# Changing a minibinder against a bacterial HTH hxlR-type protein

The target is a bacterial HTH hxlR-type domain-containing protein.

Target sequence: MRNLYHLAIEATLEAITGKWKVSILCHLGHGTLRTGELKRLMPNISQRVLTLQLRELEDAGIITRTVYNEEPPRVEYSLSERGQSLRRILGEMSDWGAELIEARRAAGETVEVTAPEDDGLRL

Starting binder: HLSEAEVAAEDQKIYDKINPLYDIFNIKEDDFLDKAKVVRAAADENGDEEGGDREEAALLAEYEKISAPVMKKIGALDAKVALLD

All the structures and binding outcomes described here are computed predictions, not measurements.

## Design 1: I27F+E29N

In the starting binder, our first parent, Ile27 rests against the target's Pro73 and Val75, while Glu29 hydrogen-bonds to the target's Gln47 and Thr51. With phenylalanine at 27 and asparagine at 29, the design is predicted to bind far worse, and both changes are dropped.

Phe27 keeps the old contacts and reaches the target's Val67, but the shorter Asn29 loses the hydrogen bonds. The binder's Asp23 also loses its bond to the target backbone at Val75. Either change could be responsible.

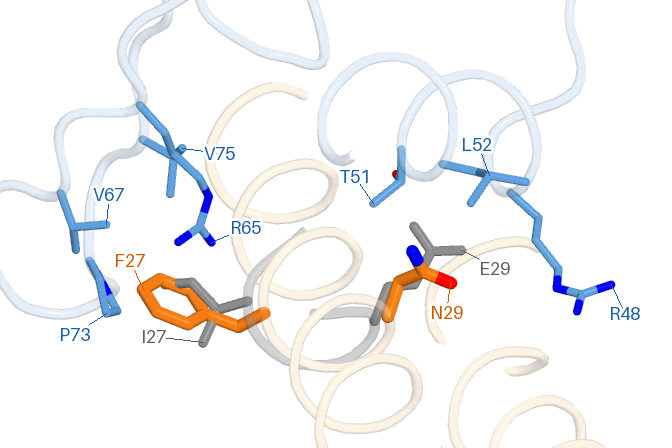
I27F+E29N near the target's Thr51, Val67, Pro73 and Val75, with old side chains in gray, new ones in orange and target residues in blue. Dashes in these pictures mark polar contacts in a single prediction; some don't hold up in repeat predictions, and the text doesn't count them.

## Design 2: I27S

Here the binder's Ile27 alone changes, putting a small, polar serine beside the target's Pro73 and Val75. This is expected to reduce affinity sharply, so isoleucine stays.

No reliable bound structure emerges. Serine probably cannot cover this nonpolar patch as isoleucine does.

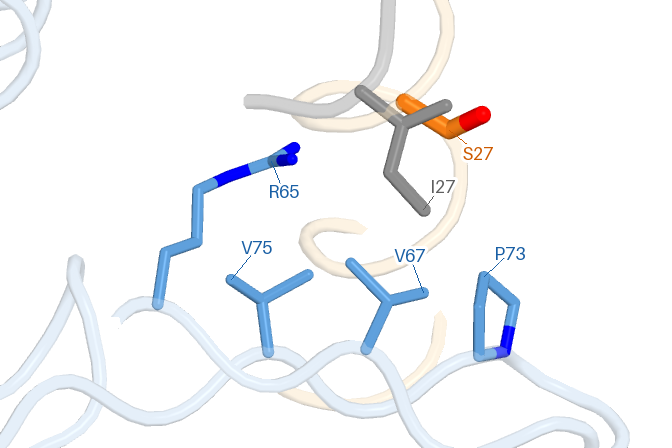
I27S laid onto the parent's pose, beside the target's Val67, Pro73 and Val75.

## Design 3: L33G

The binder's Leu33 lies against the target's Leu52 and Arg55, and glycine removes its side chain entirely. The change is expected to hurt badly and is set aside.

The binder's placement becomes uncertain. Glycine gives up hydrophobic contact and tends to destabilize helices, and both effects may matter.

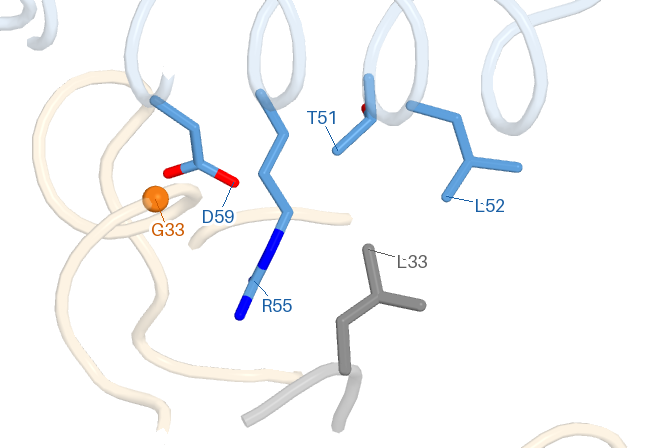
L33G laid onto the parent's pose, near the target's Leu52 and Arg55.

## Design 4: L60I

Leu60, on the binder's second helix, only grazes the target's Arg48. Swapping it for isoleucine leaves predicted binding about the same, and the parent stands.

Ile60 makes no consistent contact with the target, which suggests there is little to gain or lose from so conservative a swap.

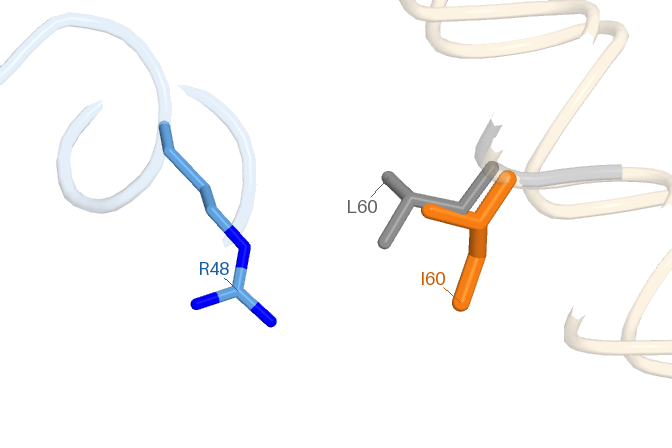
L60I with the target's Arg48.

## Design 5: N26Y+L33E

The binder's Asn26, which hydrogen-bonds to the target's Thr35, Arg65 and Tyr77, becomes tyrosine. Leu33, beside the target's Leu52 and Arg55, becomes glutamate. Together they are expected to reduce affinity greatly, and neither is kept.

There is no trustworthy model of this complex. Tyrosine may crowd a compact polar site, and glutamate may sit poorly against a leucine, but the two effects cannot be separated.

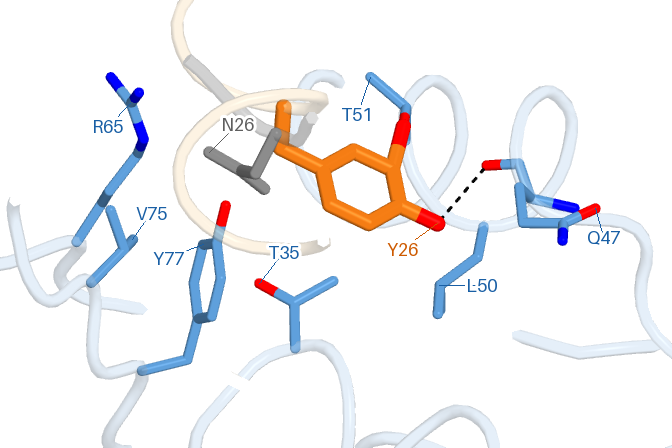
N26Y among the target's Thr35, Arg65 and Tyr77.

## Design 6: N26F

Phenylalanine now replaces the binder's Asn26 at the site formed by the target's Thr35, Arg65 and Tyr77. This design is predicted to bind much worse than the parent, which keeps its asparagine.

The bound arrangement is again unclear. A likely reason is that the bulky ring can supply none of the amide's hydrogen bonds.

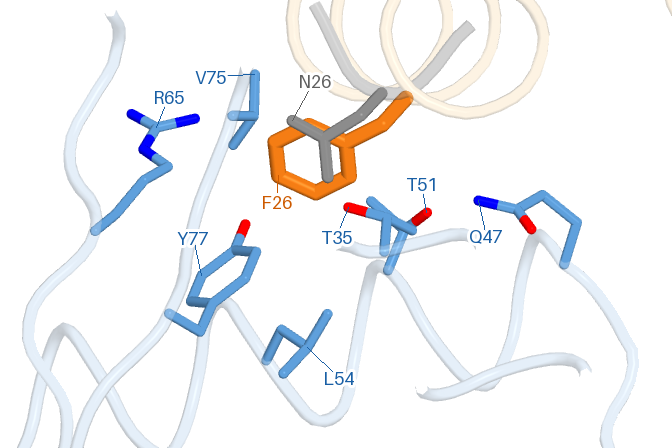
N26F with the target's Thr35, Thr51, Arg65 and Tyr77.

## Design 7: L33M

Flexible methionine takes the place of the binder's Leu33 against the target's Leu52 and Arg55. Little difference in affinity is expected, so leucine remains.

Met33 keeps both contacts and adds the target's Thr51. Read alongside the glycine result, this suggests that the position needs a sizeable hydrophobic side chain but tolerates some variety in shape.

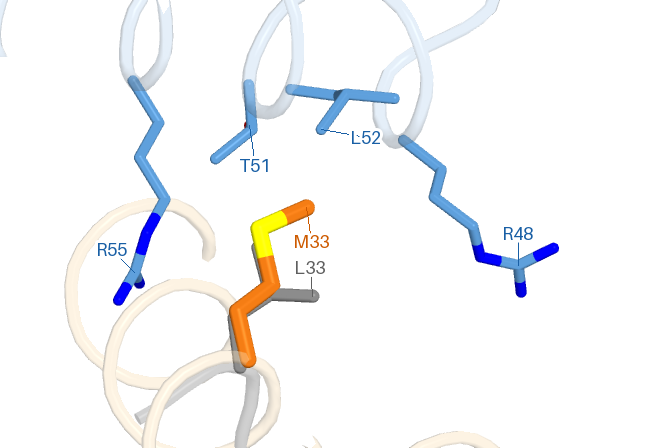
L33M beside the target's Thr51, Leu52 and Arg55.

## Design 8: Y15E+I27W

The binder's Tyr15, which leans on the target's Arg40, becomes glutamate. Ile27, over the target's Pro73 and Val75, becomes tryptophan. The pair is expected to hurt severely and is discarded.

The binder cannot be placed with confidence. Tryptophan may be too large for the patch, although the loss of Tyr15 could also contribute.

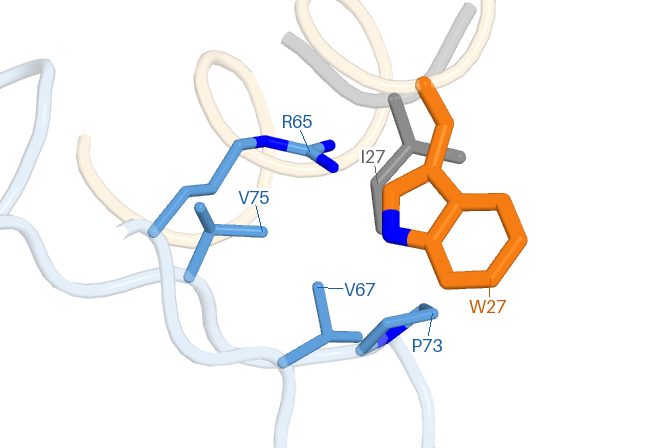
I27W near the target's Val67, Pro73 and Val75.

## Design 9: D30I+S67E

The binder's Asp30 forms salt bridges with the target's Arg55 and Arg65, while Ser67 on the second helix has no regular target partner. With isoleucine at 30 and glutamate at 67, the design is predicted to bind better and becomes the parent.

Ile30 nestles against the target's Thr51, Arg55 and Arg65, and Glu67 brushes its Arg48. The binder's Lys37 gains a salt bridge to the target's Asp59, while its Leu33 loses contact with Arg55. Arginine has a hydrocarbon stem as well as a charged tip, so nonpolar packing may more than repay the lost salt bridges. Neither change is tested alone, however.

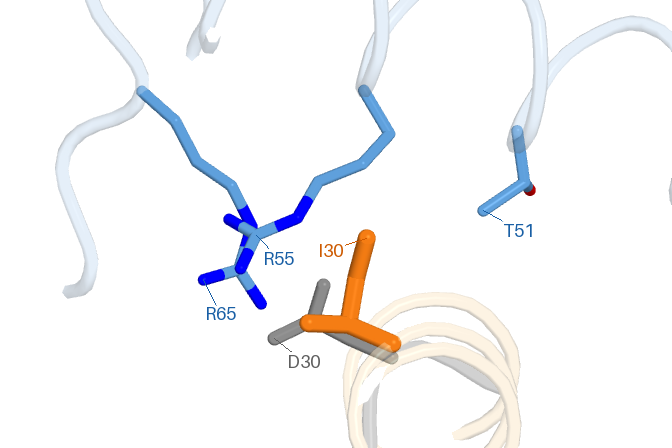
D30I among the target's Thr51, Arg55 and Arg65.

## Design 10: E29Y

In this parent, Glu29 touches the target's Arg48 and hydrogen-bonds to its Thr51. Changing it to tyrosine is expected to enhance affinity, and the change is carried forward.

Tyr29 lies against the same residues without the hydrogen bond. The binder's Phe25 now reaches Arg48 and its Glu64 forms a salt bridge there, though its Asn26 loses the bond to the target's Thr35. Removing the charge at 29 while keeping the packing may free Arg48 to pair with the binder's second helix.

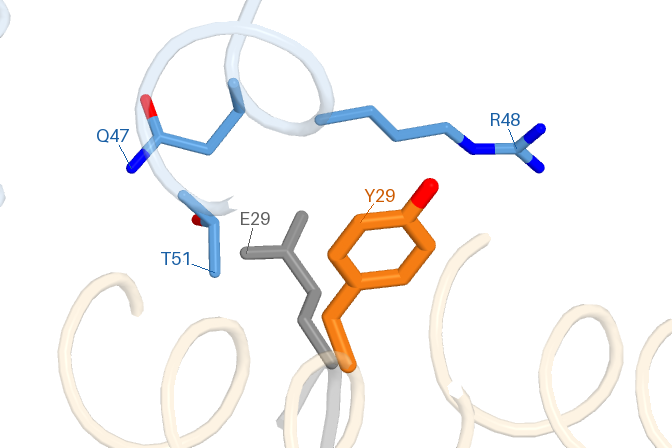
E29Y with the target's Gln47, Arg48 and Thr51.

## Design 11: N26H

The binder's Asn26 currently touches the target's Thr35 and hydrogen-bonds to its Arg65 and Tyr77. A histidine here is predicted to bind worse, so the parent is retained.

His26 bonds to the target's Thr51 and Tyr77 and packs more widely, but the Arg65 bond disappears. The binder's Ile30 also loses contact with the target's Arg55. As with the other rings tried here, the site seems to prefer asparagine's size and bonding geometry.

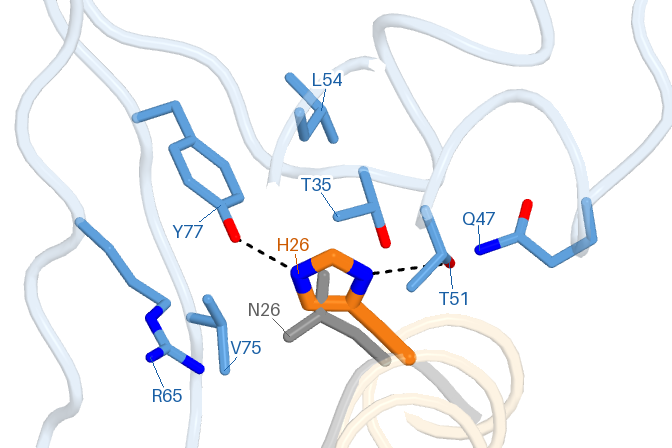
N26H among the target's Thr35, Thr51, Arg65 and Tyr77.

## Design 12: D23N+I24N

The binder's Asp23 forms a salt bridge with the target's Arg34 and bonds to the backbone of its Val75. Next door, Ile24 touches the target's Pro73. Turning both into asparagine is expected to reduce affinity, and the pair is dropped.

Asn23 bonds to the target backbone at Pro73 and Val75 but lacks the salt bridge, and Asn24 makes no lasting contact. The binder's Asn19 also loses touch with Arg34. The cost may come from lost charge pairing, lost packing or both.

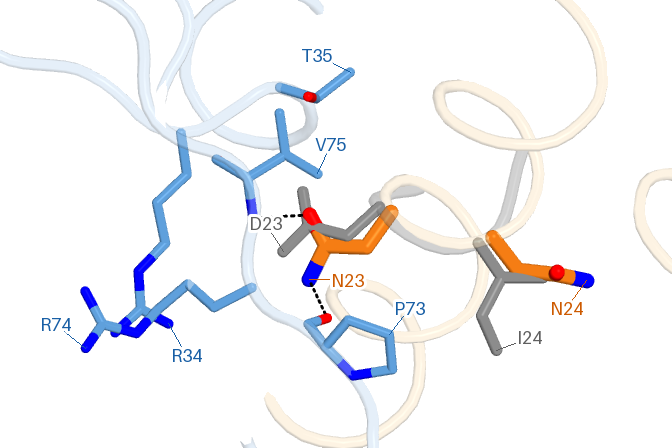
D23N+I24N beside the target's Arg34, Pro73, Arg74 and Val75.

## Design 13: D34W

The binder's Asp34, a salt-bridge partner of the target's Arg55, becomes tryptophan. Predicted affinity is essentially unchanged, and aspartate stays.

Trp34 only skims Arg55. The binder's Ile30 loses that arginine too, and its Lys37 no longer pairs with the target's Asp59. The contacts do not explain why these losses cost so little.

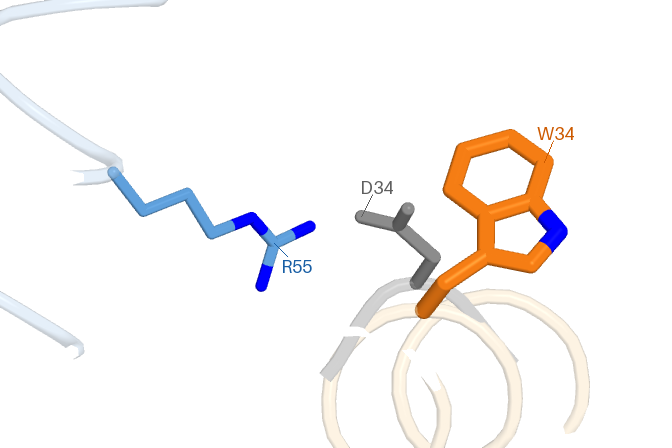
D34W with the target's Arg55.

## Design 14: N19A+K37T

The binder's Asn19 touches the target's Arg34 and hydrogen-bonds to its Arg40, while Lys37 pairs with the target's Asp59. Alanine at 19 and threonine at 37 are together expected to neither help nor hurt, leaving the parent in place.

Ala19 still touches Arg34, but the hydrogen bond and salt bridge are gone. Such polar contacts may be worth little when water can replace them.

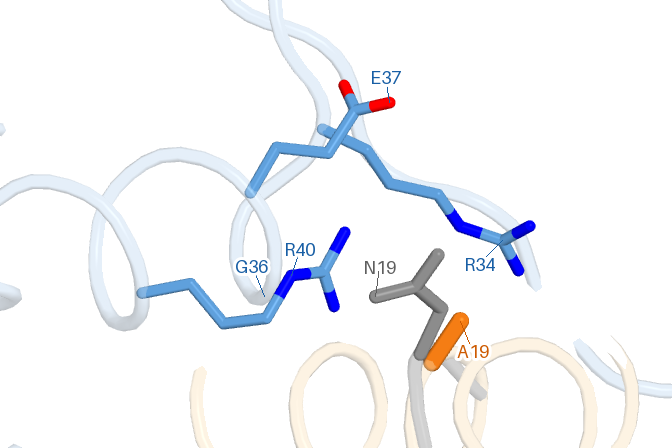
N19A near the target's Arg34 and Arg40.

## Design 15: I30V

Valine trims one carbon from the binder's Ile30, which sits against the target's Thr51, Arg55 and Arg65. The design is predicted to bind about as well as the parent, so isoleucine is kept.

Val30 holds both arginines and gives up Thr51, while the binder's Leu33 regains Arg55. Either branched hydrophobic residue appears to suffice.

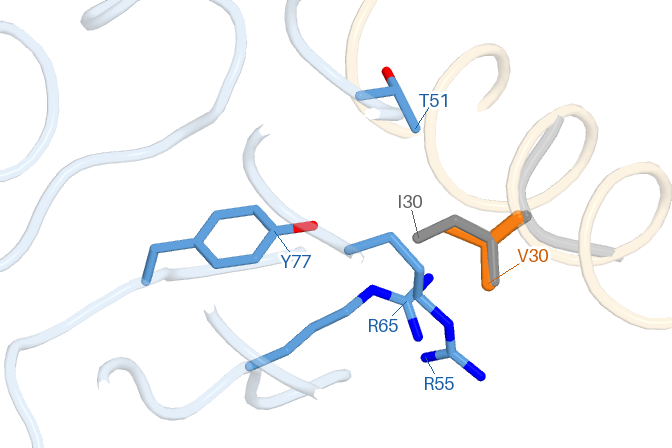
I30V among the target's Thr51, Arg55 and Arg65.

## Design 16: F25L

The binder's Phe25, lying across the target's Gln47 and Arg48, becomes leucine. This is expected to help, and the design takes over as parent.

Leu25 touches only Gln47. However, the binder's Tyr63 now hydrogen-bonds to that glutamine, and its Asn26 recovers the bond to the target's Thr35. The smaller side chain may give these polar groups room to line up.

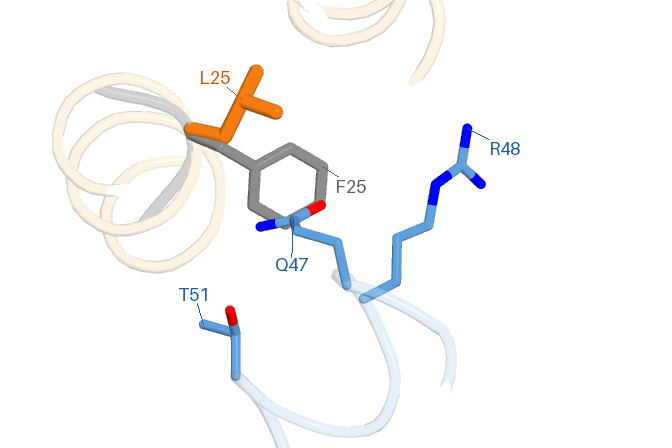
F25L beside the target's Gln47, Arg48 and Thr51.

## Design 17: Y29Q

Glutamine replaces the binder's Tyr29 against the target's Arg48 and Thr51. Affinity is expected to hold roughly level, and tyrosine is retained.

Gln29 keeps the packing and hydrogen-bonds to the target's Gln47, Thr51 and Arg48 backbone. A ring thus seems unnecessary, and a neutral side chain with enough reach may be what counts.

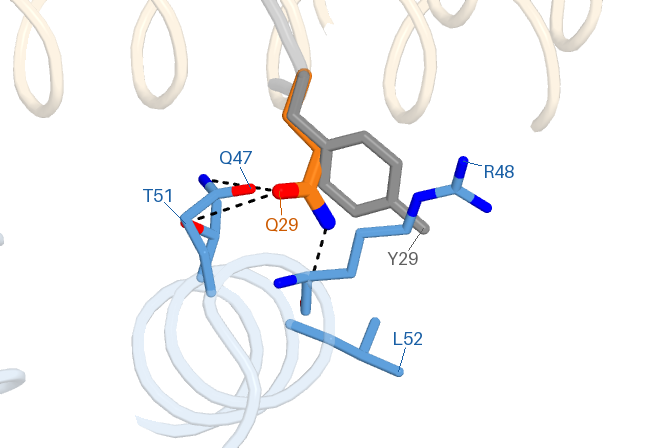
Y29Q with the target's Gln47, Arg48 and Thr51.

## F25L+E29Y+D30I+S67E

Design 16 is the best overall and is predicted to bind far better than the starting binder.

Its sequence: HLSEAEVAAEDQKIYDKINPLYDILNIKYIDFLDKAKVVRAAADENGDEEGGDREEAALLAEYEKIEAPVMKKIGALDAKVALLD

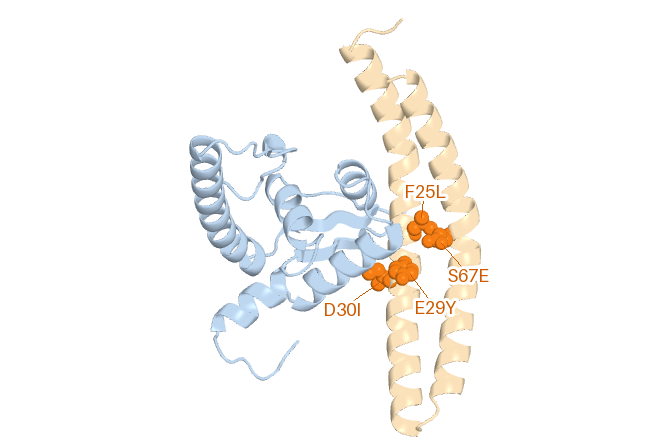
The whole complex, with the target in pale blue, the binder in pale orange and the F25L+E29Y+D30I+S67E side chains as orange spheres.

## What this target wants from a binder

The binder's first helix carries most of the modelled interface. The predictions most clearly favor asparagine at 26, bonding to the target's Thr35, Arg65 and Tyr77, and isoleucine at 27, covering the target's Pro73 and Val75. They also favor leucine or methionine at 33 against the target's Leu52, and keeping the binder's Asp23 and Ile24, which are tested only as a pair.

Although the site is rich in arginine, the predictions do not reward acidic residues everywhere. They favor leucine over phenylalanine at binder position 25, and tyrosine or glutamine at 29. Isoleucine or valine at 30 does well in combination with Glu67. In the best design, that glutamate and the binder's Glu64 both pair with the target's Arg48 from the second helix. Binder positions 19, 34, 37 and 60 tolerate the changes tried.

The predictions argue against rings at 26, serine at 27 and glycine at 33. Aromatics at 27, asparagine at 29 and glutamate at 15 or 33 are also suspect, though each appears only alongside another change.